Fitting a nanobody to a helical patch on a methyltransferase

How does a binder cover a surface that mixes oily side chains with charged ones? Nonpolar groups gain from being buried, while buried charges need partners to replace the water they lose. A mostly helical patch on a putative methyltransferase from Clostridiaceae poses this problem to a nanobody. Every structure and every change in binding described here comes from computation, and none from experiment.

Target sequence: MDKITLLKMIYEKESAVNQVDDQNISLEDLISGDRKLRKLISDLQSEQLVQYTNSKITLTNMGKYLAKIL

Starting nanobody: QVQLQESGGGLVQAGGSLRLSCAASGGTISTKPLAWFRQAPGKAREFAAGIDNKGEITDYEDSVKGRFTISRDNAKNTMYLQMNSLKPEDTAVYYCAALKLRIGGGGEYFKTKIYWGKGTQVTVSS

Predicted complex (target, then binder):
């Protein structure tokens, strides 16, 4: 998984309406168990594309913008 | 090296309108995604609006959506921000930005470099 794919996945998760709840694994739980994924999130955060809101990873407005145009 | 210069800022009463311009020199911006950022007193600089290189995709911060319109004129090497229904909370220094996206190594090397303008003050009085 690369940074662009991850950014787009977060965008689709945040944009979902009436999301089916058959996939209950949070991104935060996945990150806790995957060093490579933690590094990708850290890199996105350092570029101000994601942020933590209430202990959840969310896109910044810049992150949403880039996810739309990439 | 591209250089960006904003204009059109100033003092306006709430409910008023301003049109910001961002002229580029020393290089073209026609191949670059563009954005406006703003920095209110005591706050971090934050994204307000963005437009892709072709002008086909736009995005806005929720607090400005429906009031602000980003546009570009690649022939004039210029970007615009039309700001309507201005509120005191829109008071900020507005920066134009040109984005360089570097993608390599199958997406492993993804970096965003931002070329910043000098900023223009917008003050909205109540």
């Amino acid at each position: 998984m690369d940074k662009i794919t991850l950014l787009k996945m977060i965008y689709e998760k945040e944009s979902a309406v009436n999301q089916v709840d058959d996939q209950n694994i949070s991104l935060e739980d996945l990150i806790s168990g995957d060093r490579k994924l933690r590094k990708l999130i850290s890199d996105l955060q350092s570029e101000q594309l994601v942020q933590y809101t209430n202990s959840k990873i969310t896109l910044t407005n810049m992150g949403k913008y880039l996810a739309k145009i990439l | 090296q591209v250089q960006l210069q904003e204009s059109g800022g100033g003092l306006v009463q709430a409910g008023g309108s301003l049109r910001l311009s961002c002229a580029a020199s020393g290089g073209t911006i026609s191949t670059k995604p563009l954005a406006w950022f703003r920095q209110a007193p005591g706050k971090a600089r934050e994204f307000a609006a963005g437009i892709d290189n072709k002008g086909e995709i736009t995005d806005y911060e929720d607090s400005v959506k429906g009031r602000f319109t980003i546009s570009r004129d690649n022939a004039k090497n210029t970007m615009y921000l039309q700001m309507n229904s201005l509120k005191p909370e829109d008071t900020a220094v507005y920066y134009c930005a040109a984005l360089k996206l570097r993608i390599g190594g199958g997406g492993e090397y993804f970096k965003t470099k931002i070329y910043w303008g000098k900023g223009t003050q917008v003050t909205v009085s109540s």

Residues are numbered sequentially along each chain, without an antibody numbering scheme. In the starting model, the nanobody's CDR1 and CDR2 loops meet target Tyr65, Lys68 and Ile69, and its framework Phe47 lies against target Asn61 and Tyr65. CDR3 reaches target Lys3, Ile4, Glu47, Leu49, Met62, Leu66 and Leu70. Each candidate mutates the best nanobody so far, called the reference, and is compared with it.

1. What does Asp59→Val + Glu108→His do? In CDR2, Asp59 rests on target Tyr65 and Lys68, forming a salt bridge with the lysine, while Glu108 in CDR3 grazes target Asp2 and Lys3. Prediction: The pair is predicted to be neutral, and the reference stands. Val59 keeps both neighbors without the salt bridge, His108 brushes target Met1 and Asp2, and binder Phe110 gains contact with target Leu66. The salt bridge may be worth little, or its loss may be offset.

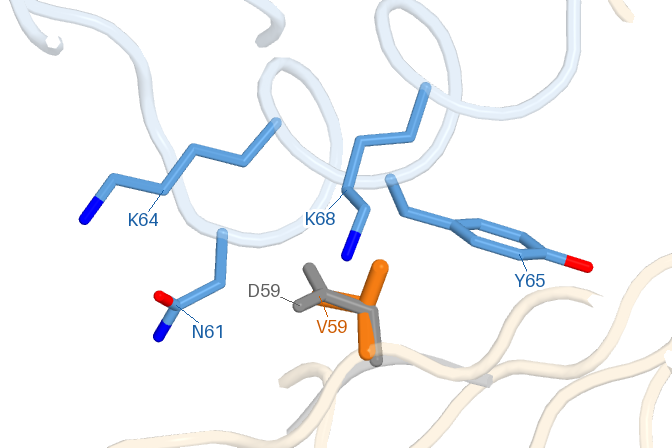
Asp59→Val beside target Asn61, Lys64, Tyr65 and Lys68, with the old side chain gray, the new one orange and target residues blue. Only one of the repeated predictions is pictured each time, with dashes for its possible hydrogen bonds; some don't hold up in repeat predictions, and the text doesn't count them.

2. How does Gly107→Thr + Glu108→Asp fare? Both CDR3 residues only skim target Asp2 and Lys3. Prediction: The predicted effect is negative, and no reliable pose emerges. Such faint contacts explain little, though the loop may need a backbone conformation that glycine adopts more easily than threonine.

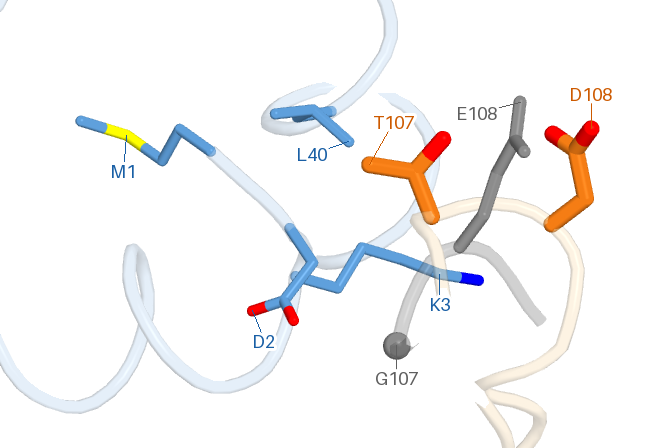
Gly107→Thr + Glu108→Asp near target Met1, Asp2 and Lys3.

3. What follows from Leu34→Tyr + Ile51→Ser? These residues, in CDR1 and CDR2 respectively, both make backbone hydrogen bonds to target Tyr65. Prediction: Predicted affinity decreases, and the binder's placement is uncertain. Backbone groups survive these mutations, but changing the side chains may disturb the local fold that positions them.

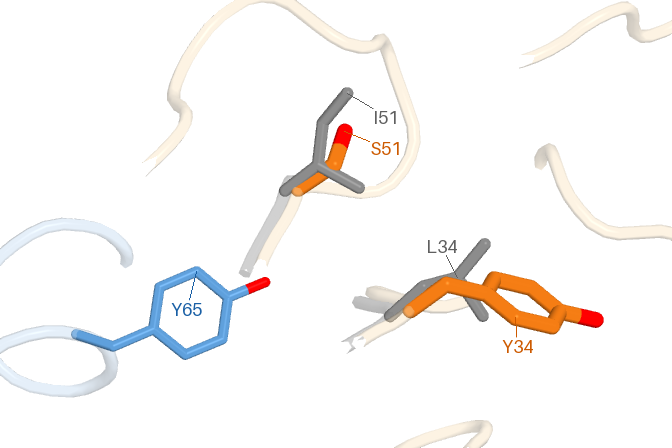
Leu34→Tyr + Ile51→Ser with target Tyr65.

4. What about Leu99→Phe + Thr112→Asn, both in CDR3? Leu99 leans on target Met62, and Thr112 hydrogen-bonds to target Glu47, partly through the backbone. Prediction: This candidate is predicted to destabilize the complex, with no dependable arrangement to inspect. The ring may crowd the methionine, or asparagine may fit its surroundings poorly.

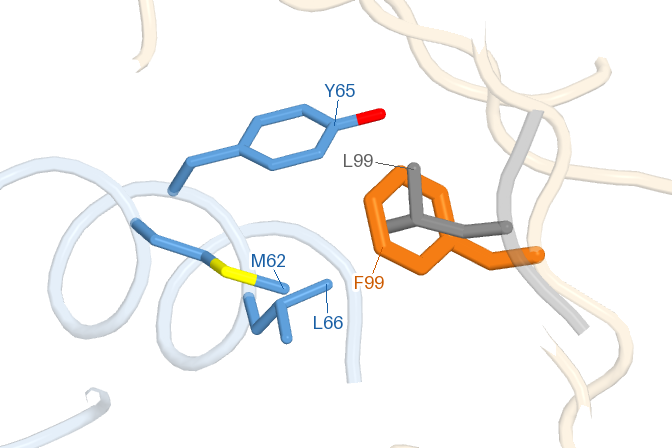
Leu99→Phe beside target Met62, Tyr65 and Leu66.

5. Where does Lys32→Tyr + Lys111→Arg lead? Lys32 in CDR1 has no lasting contact with the target, and Lys111 in CDR3 just reaches target Glu47. Prediction: The pair is predicted to be strongly deleterious, and the model cannot place the binder with confidence. The original contacts do not account for so large a loss.

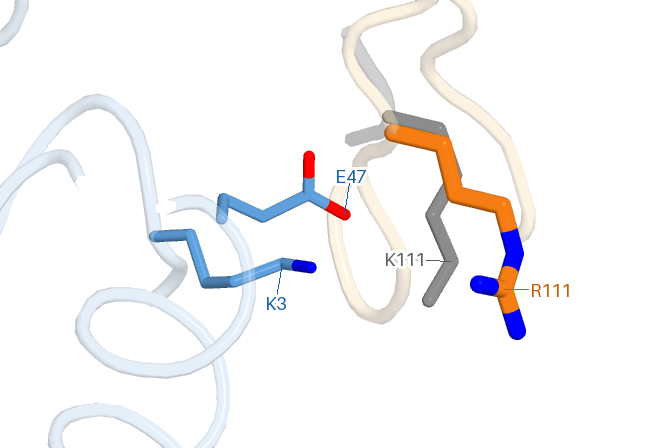
Lys111→Arg near target Lys3 and Glu47.

6. What happens with Leu101→Pro + Phe110→Leu in CDR3? Leu101 lies against target Leu66 and Leu70, while Phe110 spans target Lys3, Ile4, Leu49 and Leu70. Prediction: The predicted effect is negative, leaving the pose unresolved. Proline restricts the backbone and leucine lacks the ring's broad face, so either could loosen this nonpolar cluster.

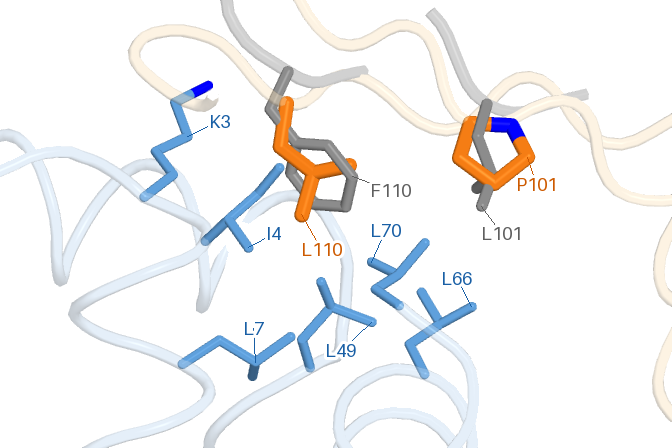
Leu101→Pro + Phe110→Leu among target Lys3, Ile4, Leu49, Leu66 and Leu70.

7. How does the complex respond to Ile51→Ser + Phe110→Asp? The backbone of Ile51 bonds to target Tyr65, and Phe110 covers target Lys3, Ile4, Leu49 and Leu70. Prediction: Predicted affinity decreases sharply, and no trustworthy pose remains. A carboxylate among nonpolar side chains would be costly to strip of water, even near a lysine, though Ser51 may contribute too.

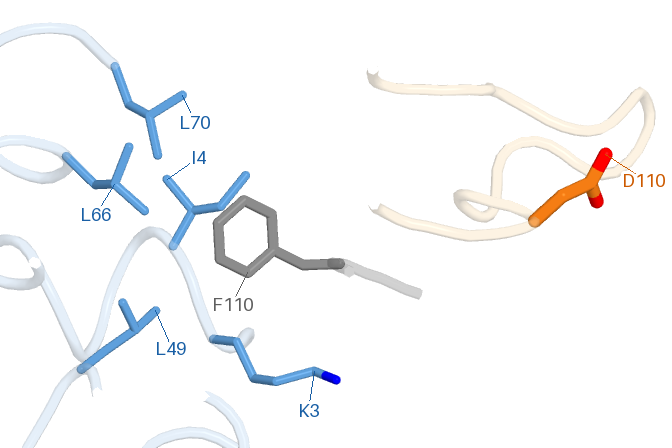
Phe110→Asp, laid onto the earlier design's pose, with target Lys3, Ile4, Leu49, Leu66 and Leu70.

8. What comes of Tyr109→Leu + Thr112→Ile in CDR3? Tyr109 has no persistent target partner, whereas Thr112 hydrogen-bonds to target Glu47. Prediction: The pair is predicted to stabilize the complex and becomes the reference. Ile112 gives up the bonds to the glutamate and settles against target Leu49 and Leu66, while Leu109 still makes no steady contact. Burying nonpolar surface plausibly pays more than hydrogen bonds that water can also supply, although an indirect effect of Leu109 cannot be excluded.

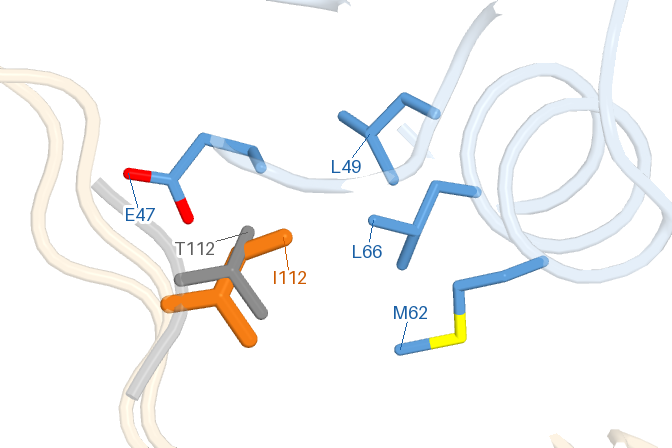
Thr112→Ile with target Glu47, Leu49, Met62 and Leu66.

9. What does Ile57→Tyr + Phe110→Trp bring? Ile57 in CDR2 rests on target Lys68 and Ile69. Phe110 now contacts target Ile4 and Leu70, and its backbone bonds to target Lys3. Prediction: The predicted effect is strongly negative, with the binding mode left in doubt. Both replacements are bulkier, and either may exceed the available space.

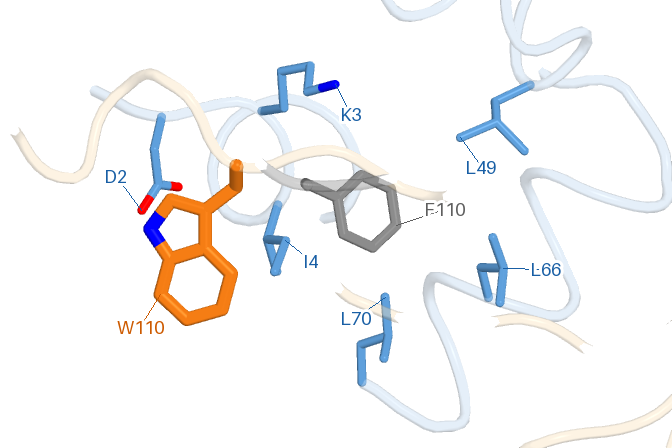
Phe110→Trp among target Lys3, Ile4, Leu49, Leu66 and Leu70.

10. How does Leu101→Pro + Ile103→Tyr compare? In this reference's CDR3, Leu101 only brushes target Leu66 and Leu70, and Ile103 sits against target Ile4. Prediction: The candidate is predicted to destabilize the complex severely and yields no convincing pose. Both candidates with Pro101 lose ground, which suggests a distorted loop, but each carries another mutation that could be responsible.

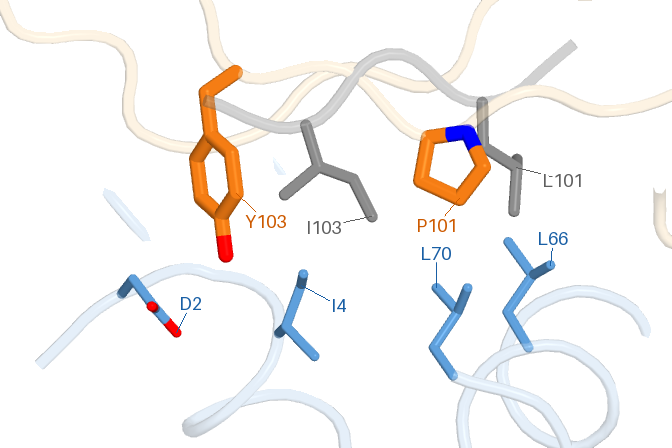
Leu101→Pro + Ile103→Tyr near target Asp2, Ile4, Leu66 and Leu70.

11. What is the effect of Lys32→Tyr + Asp59→His? Lys32 has no steady target contact. Asp59 touches target Tyr65 and Lys68, bonding to the tyrosine's backbone and forming a salt bridge with the lysine. Prediction: Predicted affinity increases, and this candidate becomes the reference. His59 hydrogen-bonds to target Asn61 and Lys68 and nestles against those residues, Lys64 and Tyr65. Tyr32 makes no lasting contact, and binder Phe110 loses its backbone bond to target Lys3. A compact ring that both packs and hydrogen-bonds seems suited to this helix face, though the mutations act together. Tyr32, also present in candidate 5, is evidently not harmful in every setting.

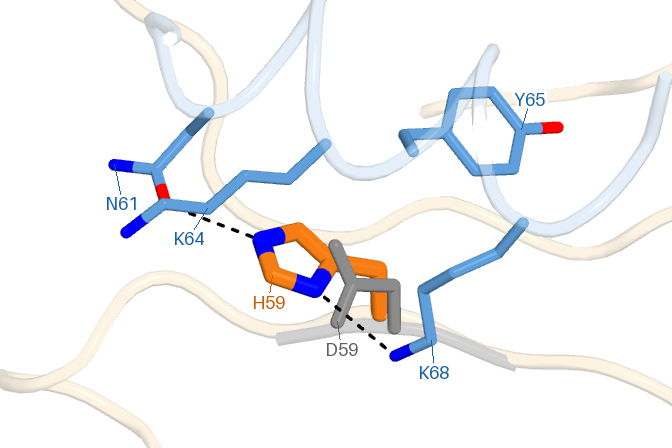
Asp59→His beside target Asn61, Lys64, Tyr65 and Lys68.

12. What happens with His59→Trp + Leu101→Phe? His59 hydrogen-bonds to target Asn61 and Lys68 and also contacts Lys64 and Tyr65, while Leu101 lies on target Leu66 and Leu70. Prediction: The pair is predicted to be highly deleterious. Trp59 still meets target Lys64, Tyr65 and Lys68, but loses Asn61 and the hydrogen bonds. Phe101 keeps the leucine's partners, and binder Phe110 regains its backbone bond to target Lys3. A larger ring apparently cannot replace histidine's polar contacts, although Phe101 may also fit less well.

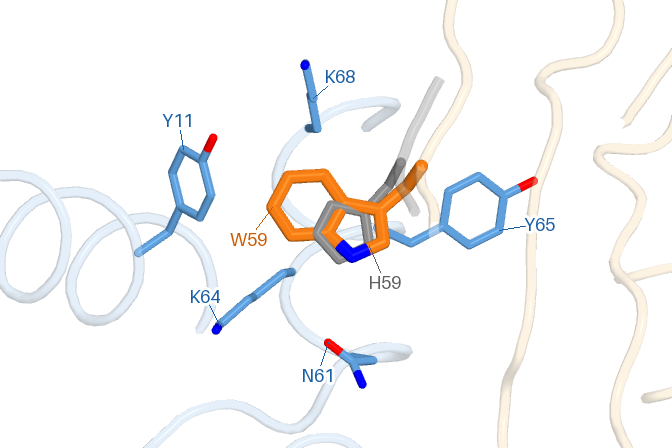
His59→Trp with target Asn61, Lys64, Tyr65 and Lys68.

13. How does His59→Leu + Phe110→Lys turn out? His59 engages target Asn61, Lys64, Tyr65 and Lys68, and Phe110 covers target Lys3, Ile4, Leu49 and Leu70. Prediction: Predicted affinity decreases. Leu59 cannot hydrogen-bond through its side chain and loses target Lys68, while Lys110 merely grazes target Lys3 and Glu47. Binder Leu101 and Ile103 also lose hold of target Leu66 and Ile4, respectively, hinting that the phenyl ring helps organize its CDR3 neighbors.

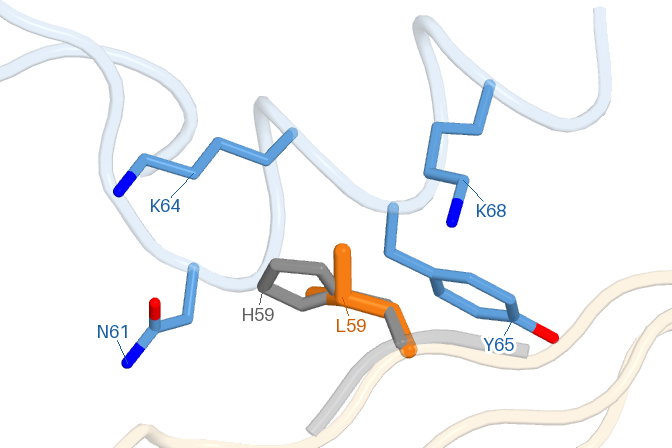
His59→Leu beside target Asn61, Lys64, Tyr65 and Lys68.

14. What does Thr58→Tyr + Lys111→Tyr do? Thr58 in CDR2 bonds to target Lys68 through its backbone, and Lys111 skims target Glu47. Prediction: The pair is predicted to be neutral, so the reference is retained. Tyr58 preserves the backbone bond, and Tyr111 finds no stable partner. Both side chains probably point away from the interface, where extra bulk matters little.

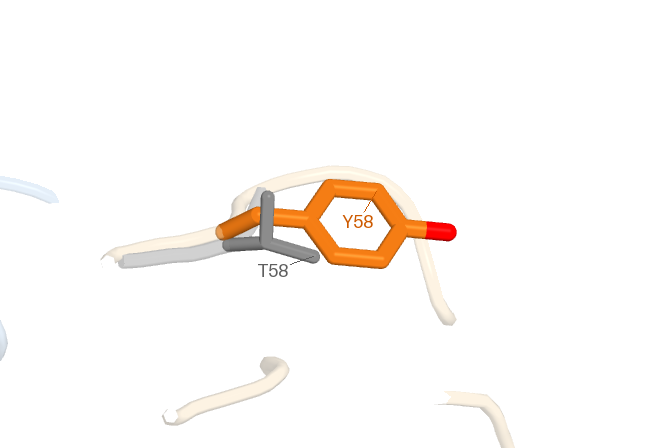
Thr58→Tyr, with no target residue close enough to be drawn.

15. What follows from Ile57→Phe + Phe110→Ala? Ile57 contacts target Lys68 and Ile69, while Phe110 lies across target Lys3, Ile4, Leu49 and Leu70. Prediction: The predicted effect is strongly negative. Phe57 only brushes target Ile69, and Ala110 hardly reaches target Lys3 and Glu47. Packing thins at both positions, and a new backbone bond from binder Leu109 to target Lys3 apparently cannot compensate.

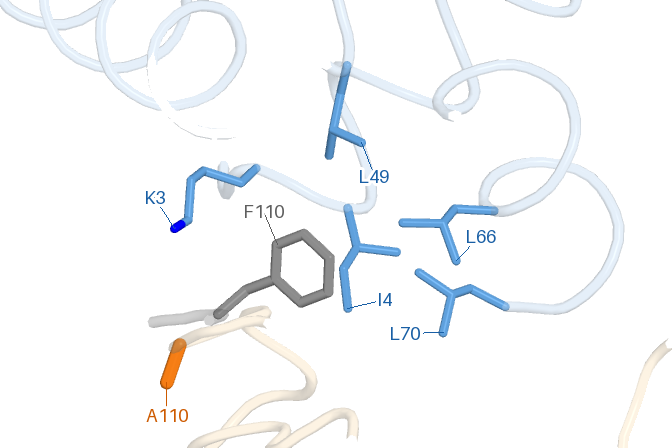
Phe110→Ala with target Lys3, Ile4, Leu49, Leu66 and Leu70.

16. Where does His59→Asp + Glu108→Ile lead? His59 spans target Asn61, Lys64, Tyr65 and Lys68, and Glu108 now rests against target Asp2. Prediction: Predicted affinity decreases steeply. Asp59 restores the salt bridge to target Lys68 but no longer reaches Asn61 or Lys64, and Ile108 stays against target Asp2. Binder Phe37 gains target Met62, while binder Leu99 loses target Tyr65. The ion pair seems a poor exchange for histidine's wider reach, though Ile108 may share the cost.

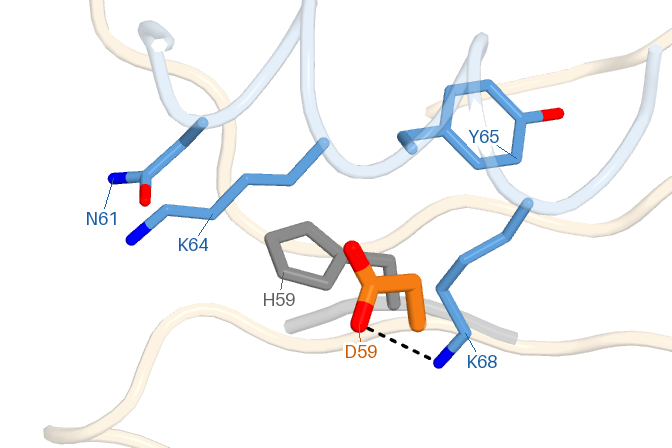
His59→Asp beside target Asn61, Lys64, Tyr65 and Lys68.

17. What about Leu34→Asn + Gly50→Leu? The backbone of Leu34 bonds to target Tyr65, which Gly50 in CDR2 lightly touches. Prediction: This candidate is predicted to destabilize the complex greatly, and the model settles on no clear pose. Leucine may fill space that the tyrosine needs, or asparagine may weaken the fold supporting the backbone bond.

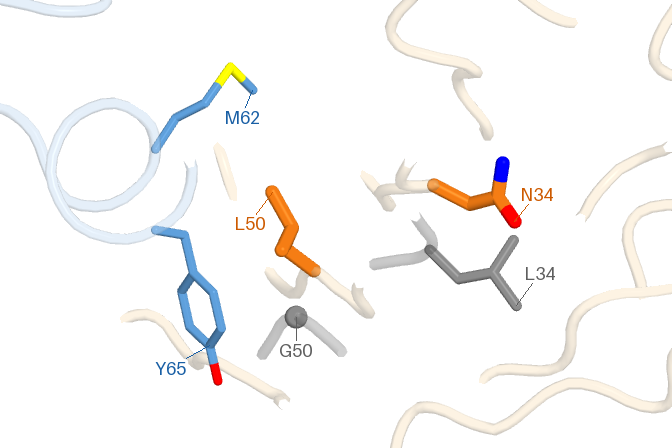
Leu34→Asn + Gly50→Leu near target Met62 and Tyr65.

18. How does His59→Asp + Ile103→Phe fare? His59 hydrogen-bonds to target Asn61 and Lys68, and Ile103 leans on target Ile4. Prediction: The pair is predicted to be strongly deleterious. Asp59 again contacts only target Tyr65 and Lys68, forming the salt bridge, and Phe103 keeps target Ile4. Binder Thr58 loses its backbone bond to target Lys68, while binder Phe37 gains target Met62 and binder Phe110 bonds to target Lys3. Large losses from both reversions, with Tyr32 still present, suggest that histidine drives the gain in candidate 11, though neither isolates it.

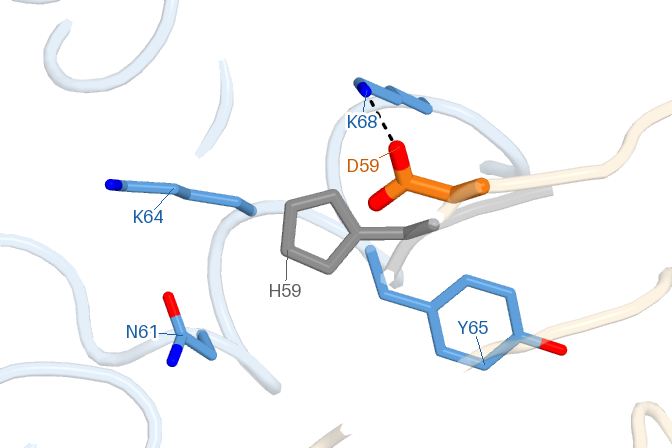
His59→Asp with target Asn61, Lys64, Tyr65 and Lys68.

19. What comes of Asp52→Thr + Ile103→Thr? Asp52 in CDR2 sits against target Ile69, and Ile103 against target Ile4. Prediction: The predicted effect is negative. Each threonine keeps its predecessor's partner, and binder Phe110 adds the backbone bond to target Lys3, so the contacts do not explain the decline. Threonine may simply offer target Ile4 less nonpolar surface.

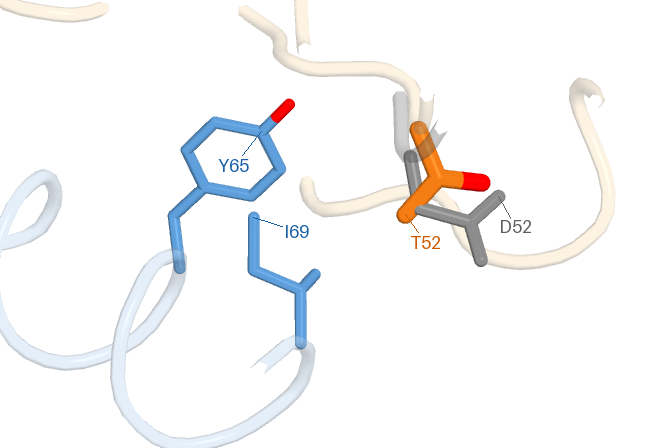
Asp52→Thr near target Tyr65 and Ile69.

The best design is candidate 11, carrying Lys32→Tyr + Asp59→His + Tyr109→Leu + Thr112→Ile. Its predicted affinity is far above that of the starting nanobody, and its modelled interface is moderately confident.

Final nanobody: QVQLQESGGGLVQAGGSLRLSCAASGGTISTYPLAWFRQAPGKAREFAAGIDNKGEITHYEDSVKGRFTISRDNAKNTMYLQMNSLKPEDTAVYYCAALKLRIGGGGELFKIKIYWGKGTQVTVSS

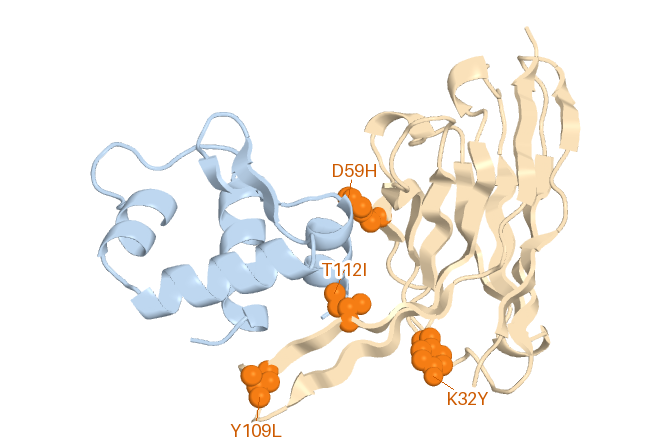
The whole final complex, with the target pale blue, the binder pale orange and side chains that differ from the start as orange spheres.

What does this target want? Since every candidate pairs mutations, preferences at single positions remain inferences. Against target Ile4, Leu49, Met62, Leu66 and Leu70, the predictions favor a nonpolar CDR3: phenylalanine at 110, isoleucine at 103 and 112, and leucine at 99 and 101. Against target Asn61, Lys64, Tyr65 and Lys68, they favor histidine at binder position 59, which combines packing with hydrogen bonding. They also favor keeping binder Ile57 on target Lys68 and Ile69, and keeping binder Leu34, Gly50 and Ile51 around target Tyr65. Binder positions 58 and 111 appear to accept tyrosine.

The predictions disfavor replacing binder Phe110, whether with a smaller, larger or charged residue. They also disfavor proline at binder position 101, aromatic rings at 57, 99, 101 and 103, and trading His59 for a salt bridge. Across these models, side chains matched in size and polarity to their patch seem to matter more than added bulk or an extra backbone hydrogen bond.